Scientist: Our target is a WXG100 family type VII secretion target from Chloroflexota. Its helices mix acidic side chains with exposed hydrophobic ones. How does an antibody cover the greasy patches while satisfying the charges between them?

The target sequence: MNDDITVMDLNATEDASMMLANVFDEIQKQMAMVQMALQFIEENGRGKWLDAVRDDVDMLQLQLTESAALTADISDYLFDMVNTFRGDSEYVDGDDLEDYE

The starting Fv, numbered sequentially along each chain: VH: DVQLQESGPSLVKPSQTLSLTCSVTGDRLSRLRQSWIRKFPGNRLEYMGYVLPNGGRNYNPSLKSRISITRDTSKNQYYLDLNSVTTEDTATYYCANRRSDYWGQGTLVTVSA VL: DIVLTQSPATLSVTPGNSVSLSCRASQSVWLFQHWYQQKSHESPRLLIKFATTGESGIPSRFSGSGSGTDFTLSINSVETEDFGMYFCQQEDWVPATFGGGTKLEIK

Co-folded model of the target and the binder:
Amino acid sequence: MNDDITVMDLNATEDASMMLANVFDEIQKQMAMVQMALQFIEENGRGKWLDAVRDDVDMLQLQLTESAALTADISDYLFDMVNTFRGDSEYVDGDDLEDYE
Amino acid sequence: DVQLQESGPSLVKPSQTLSLTCSVTGDRLSRLRQSWIRKFPGNRLEYMGYVLPNGGRNYNPSLKSRISITRDTSKNQYYLDLNSVTTEDTATYYCANRRSDYWGQGTLVTVSA
Amino acid sequence: DIVLTQSPATLSVTPGNSVSLSCRASQSVWLFQHWYQQKSHESPRLLIKFATTGESGIPSRFSGSGSGTDFTLSINSVETEDFGMYFCQQEDWVPATFGGGTKLEIK
């Protein structure tokens, strides 16, 4: 075993990437649901207390936006790594040509 | 390598249903968001809608009465049906995957009497 | 629907010069804004995602900035392969929408 050996379960890593892509989609759906809730409150209430609620919802949406972007970045990173390892495997290079005989 | 490919008729008559297929190479891309986007003459892009792996779907409201996006995971395909087409539906149709990171090459569909 | 207004519609530039392309949204889309390039006879290509993050393999001369309603794509030292159409997209609100595009052409 050499220090350069990397151990990665490519199928499991790809599955994790796709799970995170689906988490991204879910965060976007939750953000939409939060906006619908705010709209409902604004249509059924009035007063300065709504400004405070709106400010808090805006802060929540900003945090959810950053989390969604980070989730997508991690998903993309894992996806790209799997493609790289499948393309760069040294093991595949050694065996393919000898089987033609 | 082409990972997504659109197929279907290039000519459709007005009032008919436009039906297109997107074929996805490999299992990994078929488990993600699957979208249809079209480009009209004059370079205007329109996002038509998508389907999620869990079966959730979302359609552009301007098309909602006419559009259906479905999938067959056993074939790694997803489909666009657009009902009651007019000449204004003439466009190049693209399928796309994830956050539109991967696009097919596009297929021109002309709607003409 | 969220309207994305791209300006200018056409931008003529001499290779080697730098340019900026504008995209304005009719309401906040936070960071859910992306930039695409489309050259003749090609499918669109993702350049910048989430306003500022360059897609893997995209030359560093492309950069994005902005958040909320005002977004900018900057191309430092334009090269001849950069000419073509540039589209802004938002995906925060349903439906996702595209801007009308900016054509980058040789001066």
């Amino acid at each position: 075993m050499n220090d350069d050996i990397t151990v990665m379960d490519l199928n499991a890593t790809e599955d994790a990437s796709m799970m995170l892509a689906n988490v991204f989609d879910e965060i976007q759906k939750q953000m939409a649901m939060v906006q619908m809730a705010l709209q409902f409150i604004e249509e059924n209430g009035r007063g300065k207390w709504l400004d405070a609620v709106r400010d808090d919802v805006d802060m929540l949406q900003l945090q959810l936006t950053e989390s969604a972007a980070l989730t997508a970045d991690i998903s993309d990173y894992l996806f790209d790594m799997v493609n790289t390892f499948r393309g760069d495997s040294e093991y595949v290079d050694g065996d393919d040509l000898e089987d033609y005989e | 390598d082409v990972q997504l490919q659109e197929s279907g008729p290039s000519l459709v008559k007005p009032s008919q249903t436009l039906s297109l297929t997107c074929s996805v190479t490999g299992d990994r891309l078929s488990r993600l968001r699957q979208s249809w986007i079209r480009k009209f003459p004059g370079n205007r892009l329109e996002y038509m809608g998508y389907v999620l792996p869990n079966g959730g779907r979302n359609y552009n409201p301007s098309l909602k009465s006419r559009i259906s996006i479905t999938r067959d995971t056993s074939k790694n395909q997803y489909y666009l049906d657009l009902n009651s087409v007019t000449t204004e539906d003439t466009a190049t149709y693209y399928c796309a995957n994830r956050r539109s990171d991967y696009w097919g090459q596009g297929t021109l569909v002309t709607v003409s009497a | 629907d969220i309207v994305l207004t791209q300006s200018p519609a056409t931008l003529s530039v001499t290779p080697g010069n730098s340019v900026s392309l504008s995209c304005r949204a009719s309401q906040s889309v936070w960071l859910f804004q992306h930039w695409y390039q489309q050259k003749s006879h090609e499918s669109p290509r993702l350049l910048i995602k989430f306003a500022t993050t360059g897609e893997s393999g995209i030359p560093s001369r492309f950069s994005g900035s902005g958040s909320g309603t005002d977004f900018t794509l900057s191309i430092n030292s334009v090269e001849t392969e950069d000419f073509g159409m540039y589209f802004c997209q938002q995906e925060d609100w349903v439906p996702a929408t595209f801007g009308g595009g900016t054509k980058l052409e040789i001066k």

Colleague: We can compare candidates, but every structure and effect on binding here comes from a model's assessment of the interface, not from measurement.

Scientist: What about histidine in place of both light-chain Phe32 and Ser56?

Colleague: That is a large predicted loss, with no reliable pose. Phe32 lies against the target's Phe24, Gln28, Met31, Thr65 and Ala68, while Ser56 only grazes its Asp80. Smaller, polar histidine may cover that largely nonpolar patch poorly, though either change could be responsible.

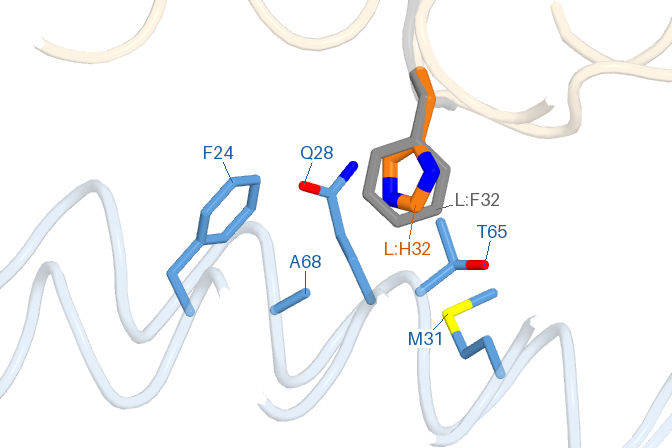
Light-chain histidine in place of Phe32, overlaid on the earlier pose by target Phe24 and Met31, with old side chains gray, new ones orange and target residues blue. Only one of the repeated predictions is pictured each time, with dashes for its possible hydrogen bonds; the text goes by what most predictions agree on, which may be fewer bonds.

Scientist: And tryptophan in place of heavy-chain Leu52, with alanine in place of heavy-chain Arg98?

Colleague: Computed binding drops sharply, and the pose is uncertain. Alanine cannot reproduce Arg98's salt bridge to target Asp76 or its packing on Phe79. Tryptophan may also crowd target Asp25, where Leu52 rests.

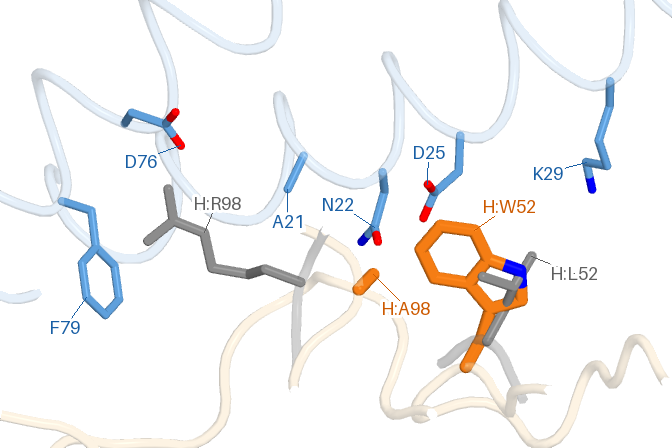
Heavy-chain tryptophan in place of Leu52 and alanine in place of Arg98, overlaid on the earlier pose near target Asp25, Asp76 and Phe79.

Scientist: Glycine in place of heavy-chain Arg28, and glutamate in place of heavy-chain Leu52?

Colleague: Predicted binding is about the same, so the starting design stays. Glycine gives up a salt bridge to target Glu14, and glutamate puts like charge beside Asp25. New packing by heavy-chain Arg31 on Glu14 and Pro53 on Met18 may compensate.

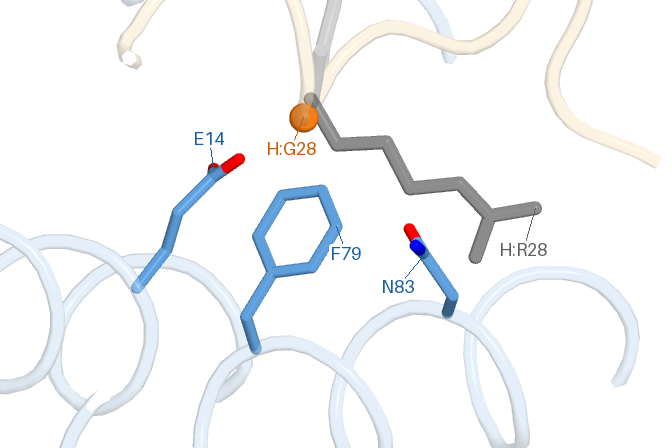
Heavy-chain glycine in place of Arg28 near target Glu14 and Phe79, with the old binder overlaid on the new pose.

Scientist: Histidine in place of heavy-chain Arg31, plus tryptophan in place of light-chain Phe32?

Colleague: This is a poorer predicted binder. Arg31's salt bridges to target Glu14 and Asp15 are at stake, as is Phe32's packing, but without a dependable pose the cause is unclear.

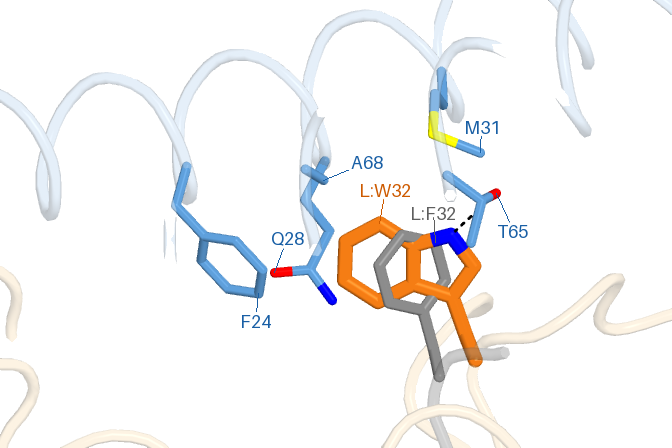
Light-chain tryptophan in place of Phe32 beside target Phe24, Met31 and Thr65.

Scientist: In the light chain's third loop, glutamine in place of Glu91 and isoleucine in place of Trp93?

Colleague: Computed binding goes up, making this the best design so far. Gln91 keeps the backbone hydrogen bond to target Gln28, while Ile93 loses tryptophan's contact with Gln35. Shedding a negative charge near an acidic target may help, but neither change is tested alone.

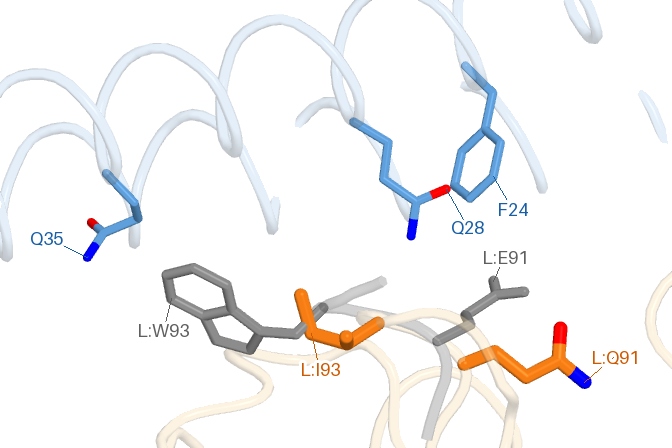
Light-chain glutamine in place of Glu91 and isoleucine in place of Trp93, near target Gln28 and Gln35.

Scientist: Building on that, tryptophan in place of light-chain Phe32 and leucine in place of light-chain Gln33?

Colleague: Predicted binding is much weaker. Trp32 keeps phenylalanine's contacts and adds a hydrogen bond to target Thr65, and neither residue at 33 steadily touches the target. Those contacts don't explain the loss; Gln33 might support the loop from within.

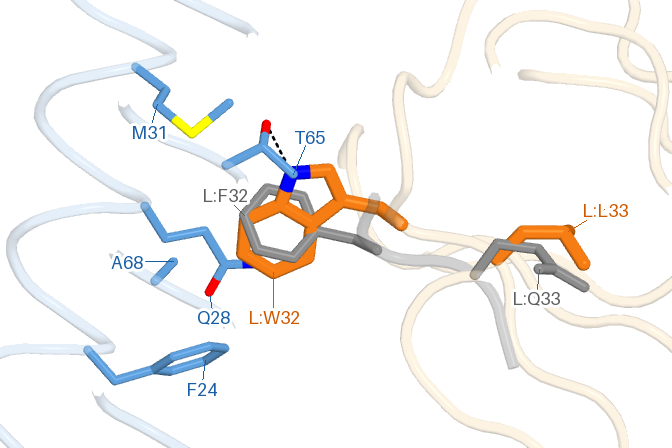
Light-chain tryptophan in place of Phe32 and leucine in place of Gln33, with target Phe24, Met31 and Thr65.

Scientist: Suppose tryptophan in place of light-chain Phe32 comes with leucine in place of light-chain Asp92?

Colleague: That pair is predicted to boost binding, and both carry forward. Asp92 only brushes target Gln28, whereas leucine settles against Met31, Ala32 and Gln35, plausibly burying hydrophobic surface. Trp32 again donates a hydrogen bond to Thr65. The pose shifts too, and heavy-chain Arg28 loses its salt bridge to target Glu14.

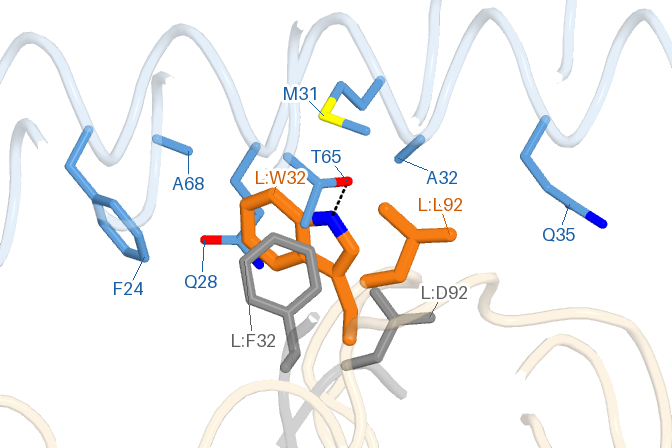
Light-chain tryptophan in place of Phe32 and leucine in place of Asp92, against target Met31, Ala32, Gln35 and Thr65.

Scientist: What does isoleucine in place of heavy-chain Arg28 do?

Colleague: Computed binding holds level, so arginine stays. It now just rests on target Asn83. Isoleucine keeps that contact and adds Phe79, suggesting that extra packing here matters little.

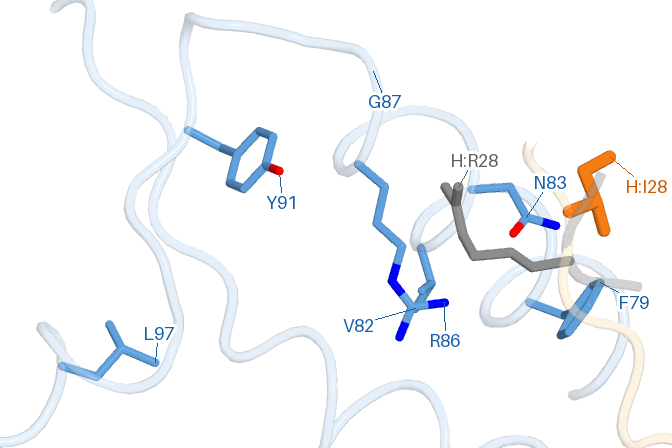
Heavy-chain isoleucine in place of Arg28 near target Phe79 and Asn83.

Scientist: Lysine in place of light-chain Leu92?

Colleague: Alone, it causes a large predicted loss. Lysine finds no steady contact where leucine covers target Met31, Ala32 and Gln35, and light-chain Trp30 loses Val34 and Val57. This spot appears to favor a hydrophobic side chain over a charged one.

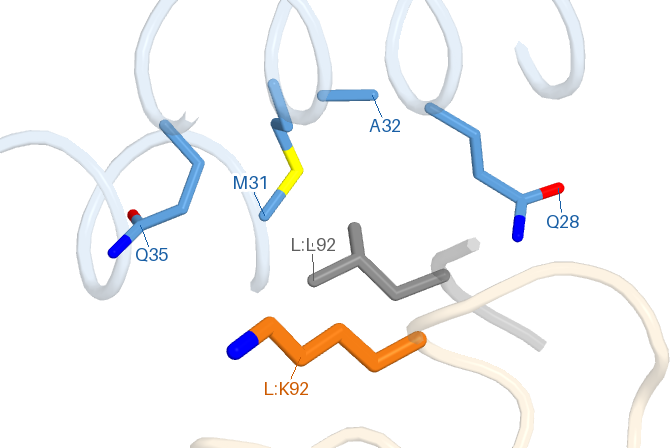
Light-chain lysine in place of Leu92 near target Met31, Ala32 and Gln35.

Scientist: Lysine in place of heavy-chain Leu52, with serine in place of heavy-chain Asn54?

Colleague: Predicted binding is essentially unchanged, and neither is kept. Despite its opposite charge, lysine hardly reaches target Asp25, and serine loses asparagine's contact with Asn22. Heavy-chain Arg28 regains its salt bridge to Glu14, perhaps offsetting this.

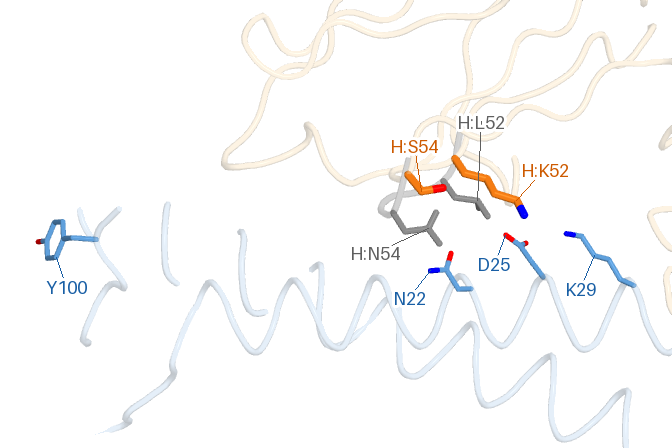
Heavy-chain lysine in place of Leu52 and serine in place of Asn54, near target Asn22 and Asp25.

Scientist: Tyrosine in place of heavy-chain Leu52, and serine in place of light-chain Phe50?

Colleague: Together they are predicted to diminish binding greatly, leaving no trustworthy pose. Serine is probably too small to replace Phe50's cover over target Phe24, Thr65 and Ala69. Tyrosine's bulk beside Asp25 could also contribute.

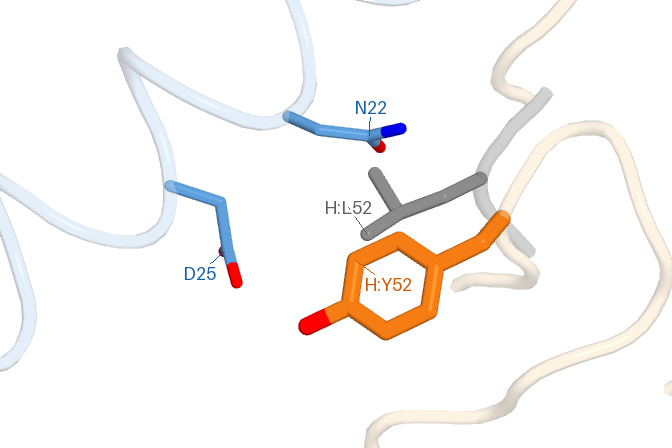
Heavy-chain tyrosine in place of Leu52, overlaid on the earlier pose near target Asn22 and Asp25.

Scientist: Leucine in place of heavy-chain Arg28, with aspartate in place of light-chain Leu92?

Colleague: Computed binding falls steeply, with no convincing pose. Since position 28 tolerates isoleucine, the likelier cause is swapping Leu92's packing on target Met31 and Ala32 for a charge.

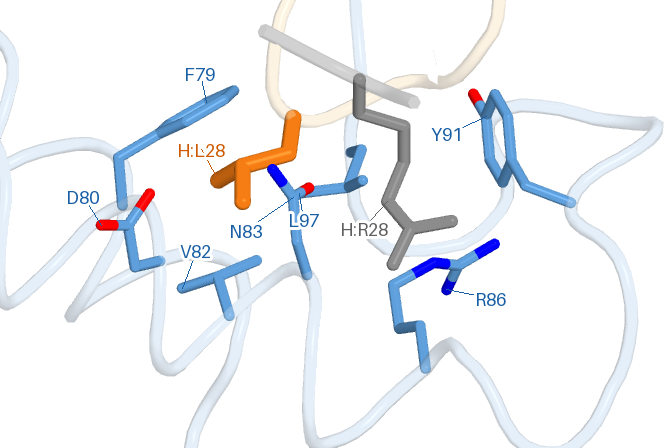
Heavy-chain leucine in place of Arg28, overlaid on the earlier pose near target Phe79 and Asn83.

Scientist: Phenylalanine in place of heavy-chain Leu52, and threonine in place of light-chain Ser28?

Colleague: This is a far poorer predicted binder. Phenylalanine still touches target Asp25, but Thr28 loses serine's backbone hydrogen bond to Gln35, and light-chain Trp30 slips off Met31 and Val34. Every aromatic at heavy-chain 52 accompanies a predicted loss, though always alongside another change.

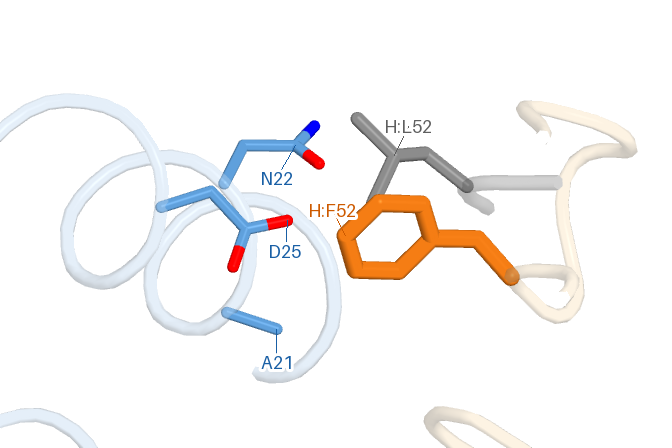
Heavy-chain phenylalanine in place of Leu52 beside target Ala21, Asn22 and Asp25.

Scientist: Histidine in place of heavy-chain Arg31, by itself?

Colleague: That is a predicted gain, and it is kept. In the best design so far, Arg31 only leans on target Phe79. Histidine hydrogen-bonds to Glu14 and packs against Glu14, Met18 and Phe79, so its compact polar ring seems to suit this mixed surface. The earlier candidate with this change started from an arginine that still had salt bridges, which may explain the difference.

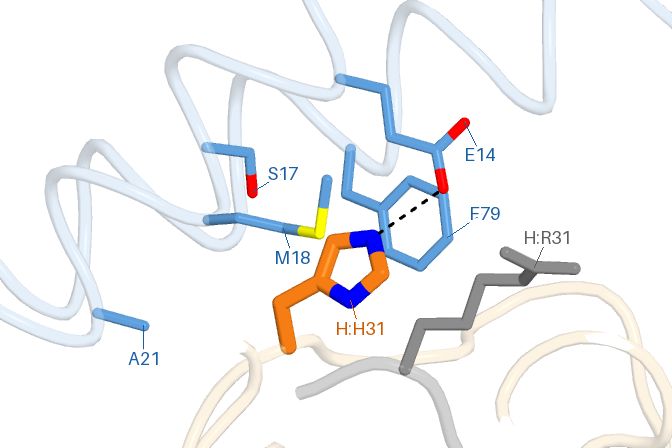
Heavy-chain histidine in place of Arg31 among target Glu14, Met18 and Phe79, with the old binder overlaid on the new pose.

Scientist: Arginine in place of heavy-chain Leu32, and aspartate in place of heavy-chain Gly56?

Colleague: Computed binding scarcely moves, so neither carries forward. Arginine trades leucine's packing on target Ala21, Ala72 and Asp76 for a salt bridge to Asp76, hydrogen bonds to Ser17 and the Ser75 backbone, and contact with Phe79. The cost of shedding water may cancel those gains. Position 56 stays clear of the target.

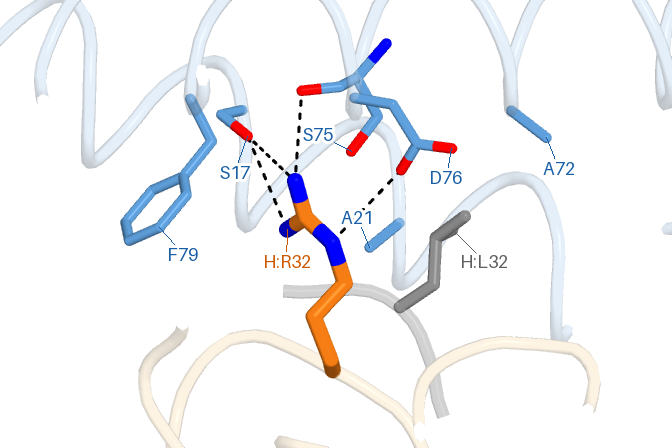
Heavy-chain arginine in place of Leu32 near target Ser17, Ser75 and Asp76.

Scientist: Leucine in place of heavy-chain Pro53, with methionine in place of heavy-chain Arg99?

Colleague: The predicted loss is large. Methionine reaches target Phe24 but forfeits the salt bridge to Asp76, while leucine keeps Met18 and loses Ala21. Either the missing charge or the loss of proline's rigidity could matter.

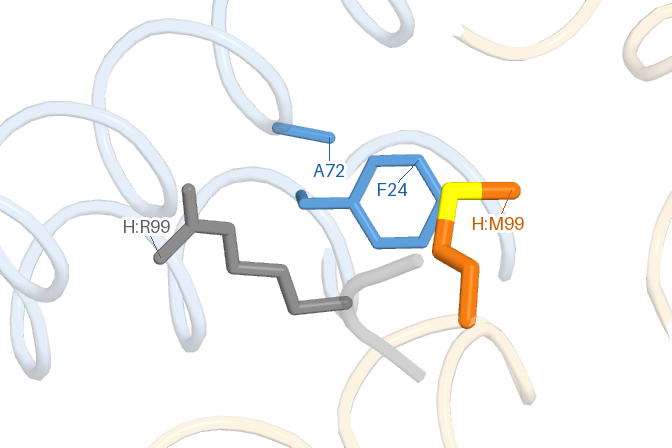
Heavy-chain methionine in place of Arg99 near target Phe24 and Ala72, with the old binder overlaid on the new pose.

Scientist: Which design is best overall?

Colleague: The one with heavy-chain His31 and light-chain Trp32, Gln91, Leu92 and Ile93. Its predicted binding is far stronger than the starting design's, and its interface is modelled with confidence.

Its sequence: VH: DVQLQESGPSLVKPSQTLSLTCSVTGDRLSHLRQSWIRKFPGNRLEYMGYVLPNGGRNYNPSLKSRISITRDTSKNQYYLDLNSVTTEDTATYYCANRRSDYWGQGTLVTVSA VL: DIVLTQSPATLSVTPGNSVSLSCRASQSVWLWQHWYQQKSHESPRLLIKFATTGESGIPSRFSGSGSGTDFTLSINSVETEDFGMYFCQQQLIVPATFGGGTKLEIK

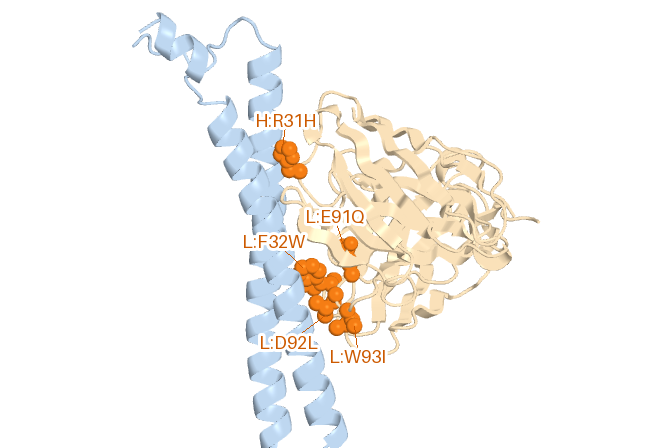
The final complex, with the target pale blue, the binder pale orange and side chains differing from the start as orange spheres.

Scientist: So what does this target want from a binder?

Colleague: The predictions favor light-chain aromatics at 30, 32 and 50, covering the surface around target Phe24, Met31 and Thr65, with leucine at 92 against Met31 and Ala32. In the heavy chain, they favor histidine at 31 between target Glu14, Met18 and Phe79, and retain Arg33 and Arg99 opposite Asp25 and Asp76. Heavy-chain 28 appears tolerant.

The clearest thing to avoid is charge at light-chain 92. Evidence from paired changes also cautions against aromatics at heavy-chain 52, shrinking light-chain Phe32 or Phe50, replacing light-chain Gln33, and removing heavy-chain Arg98 or Arg99.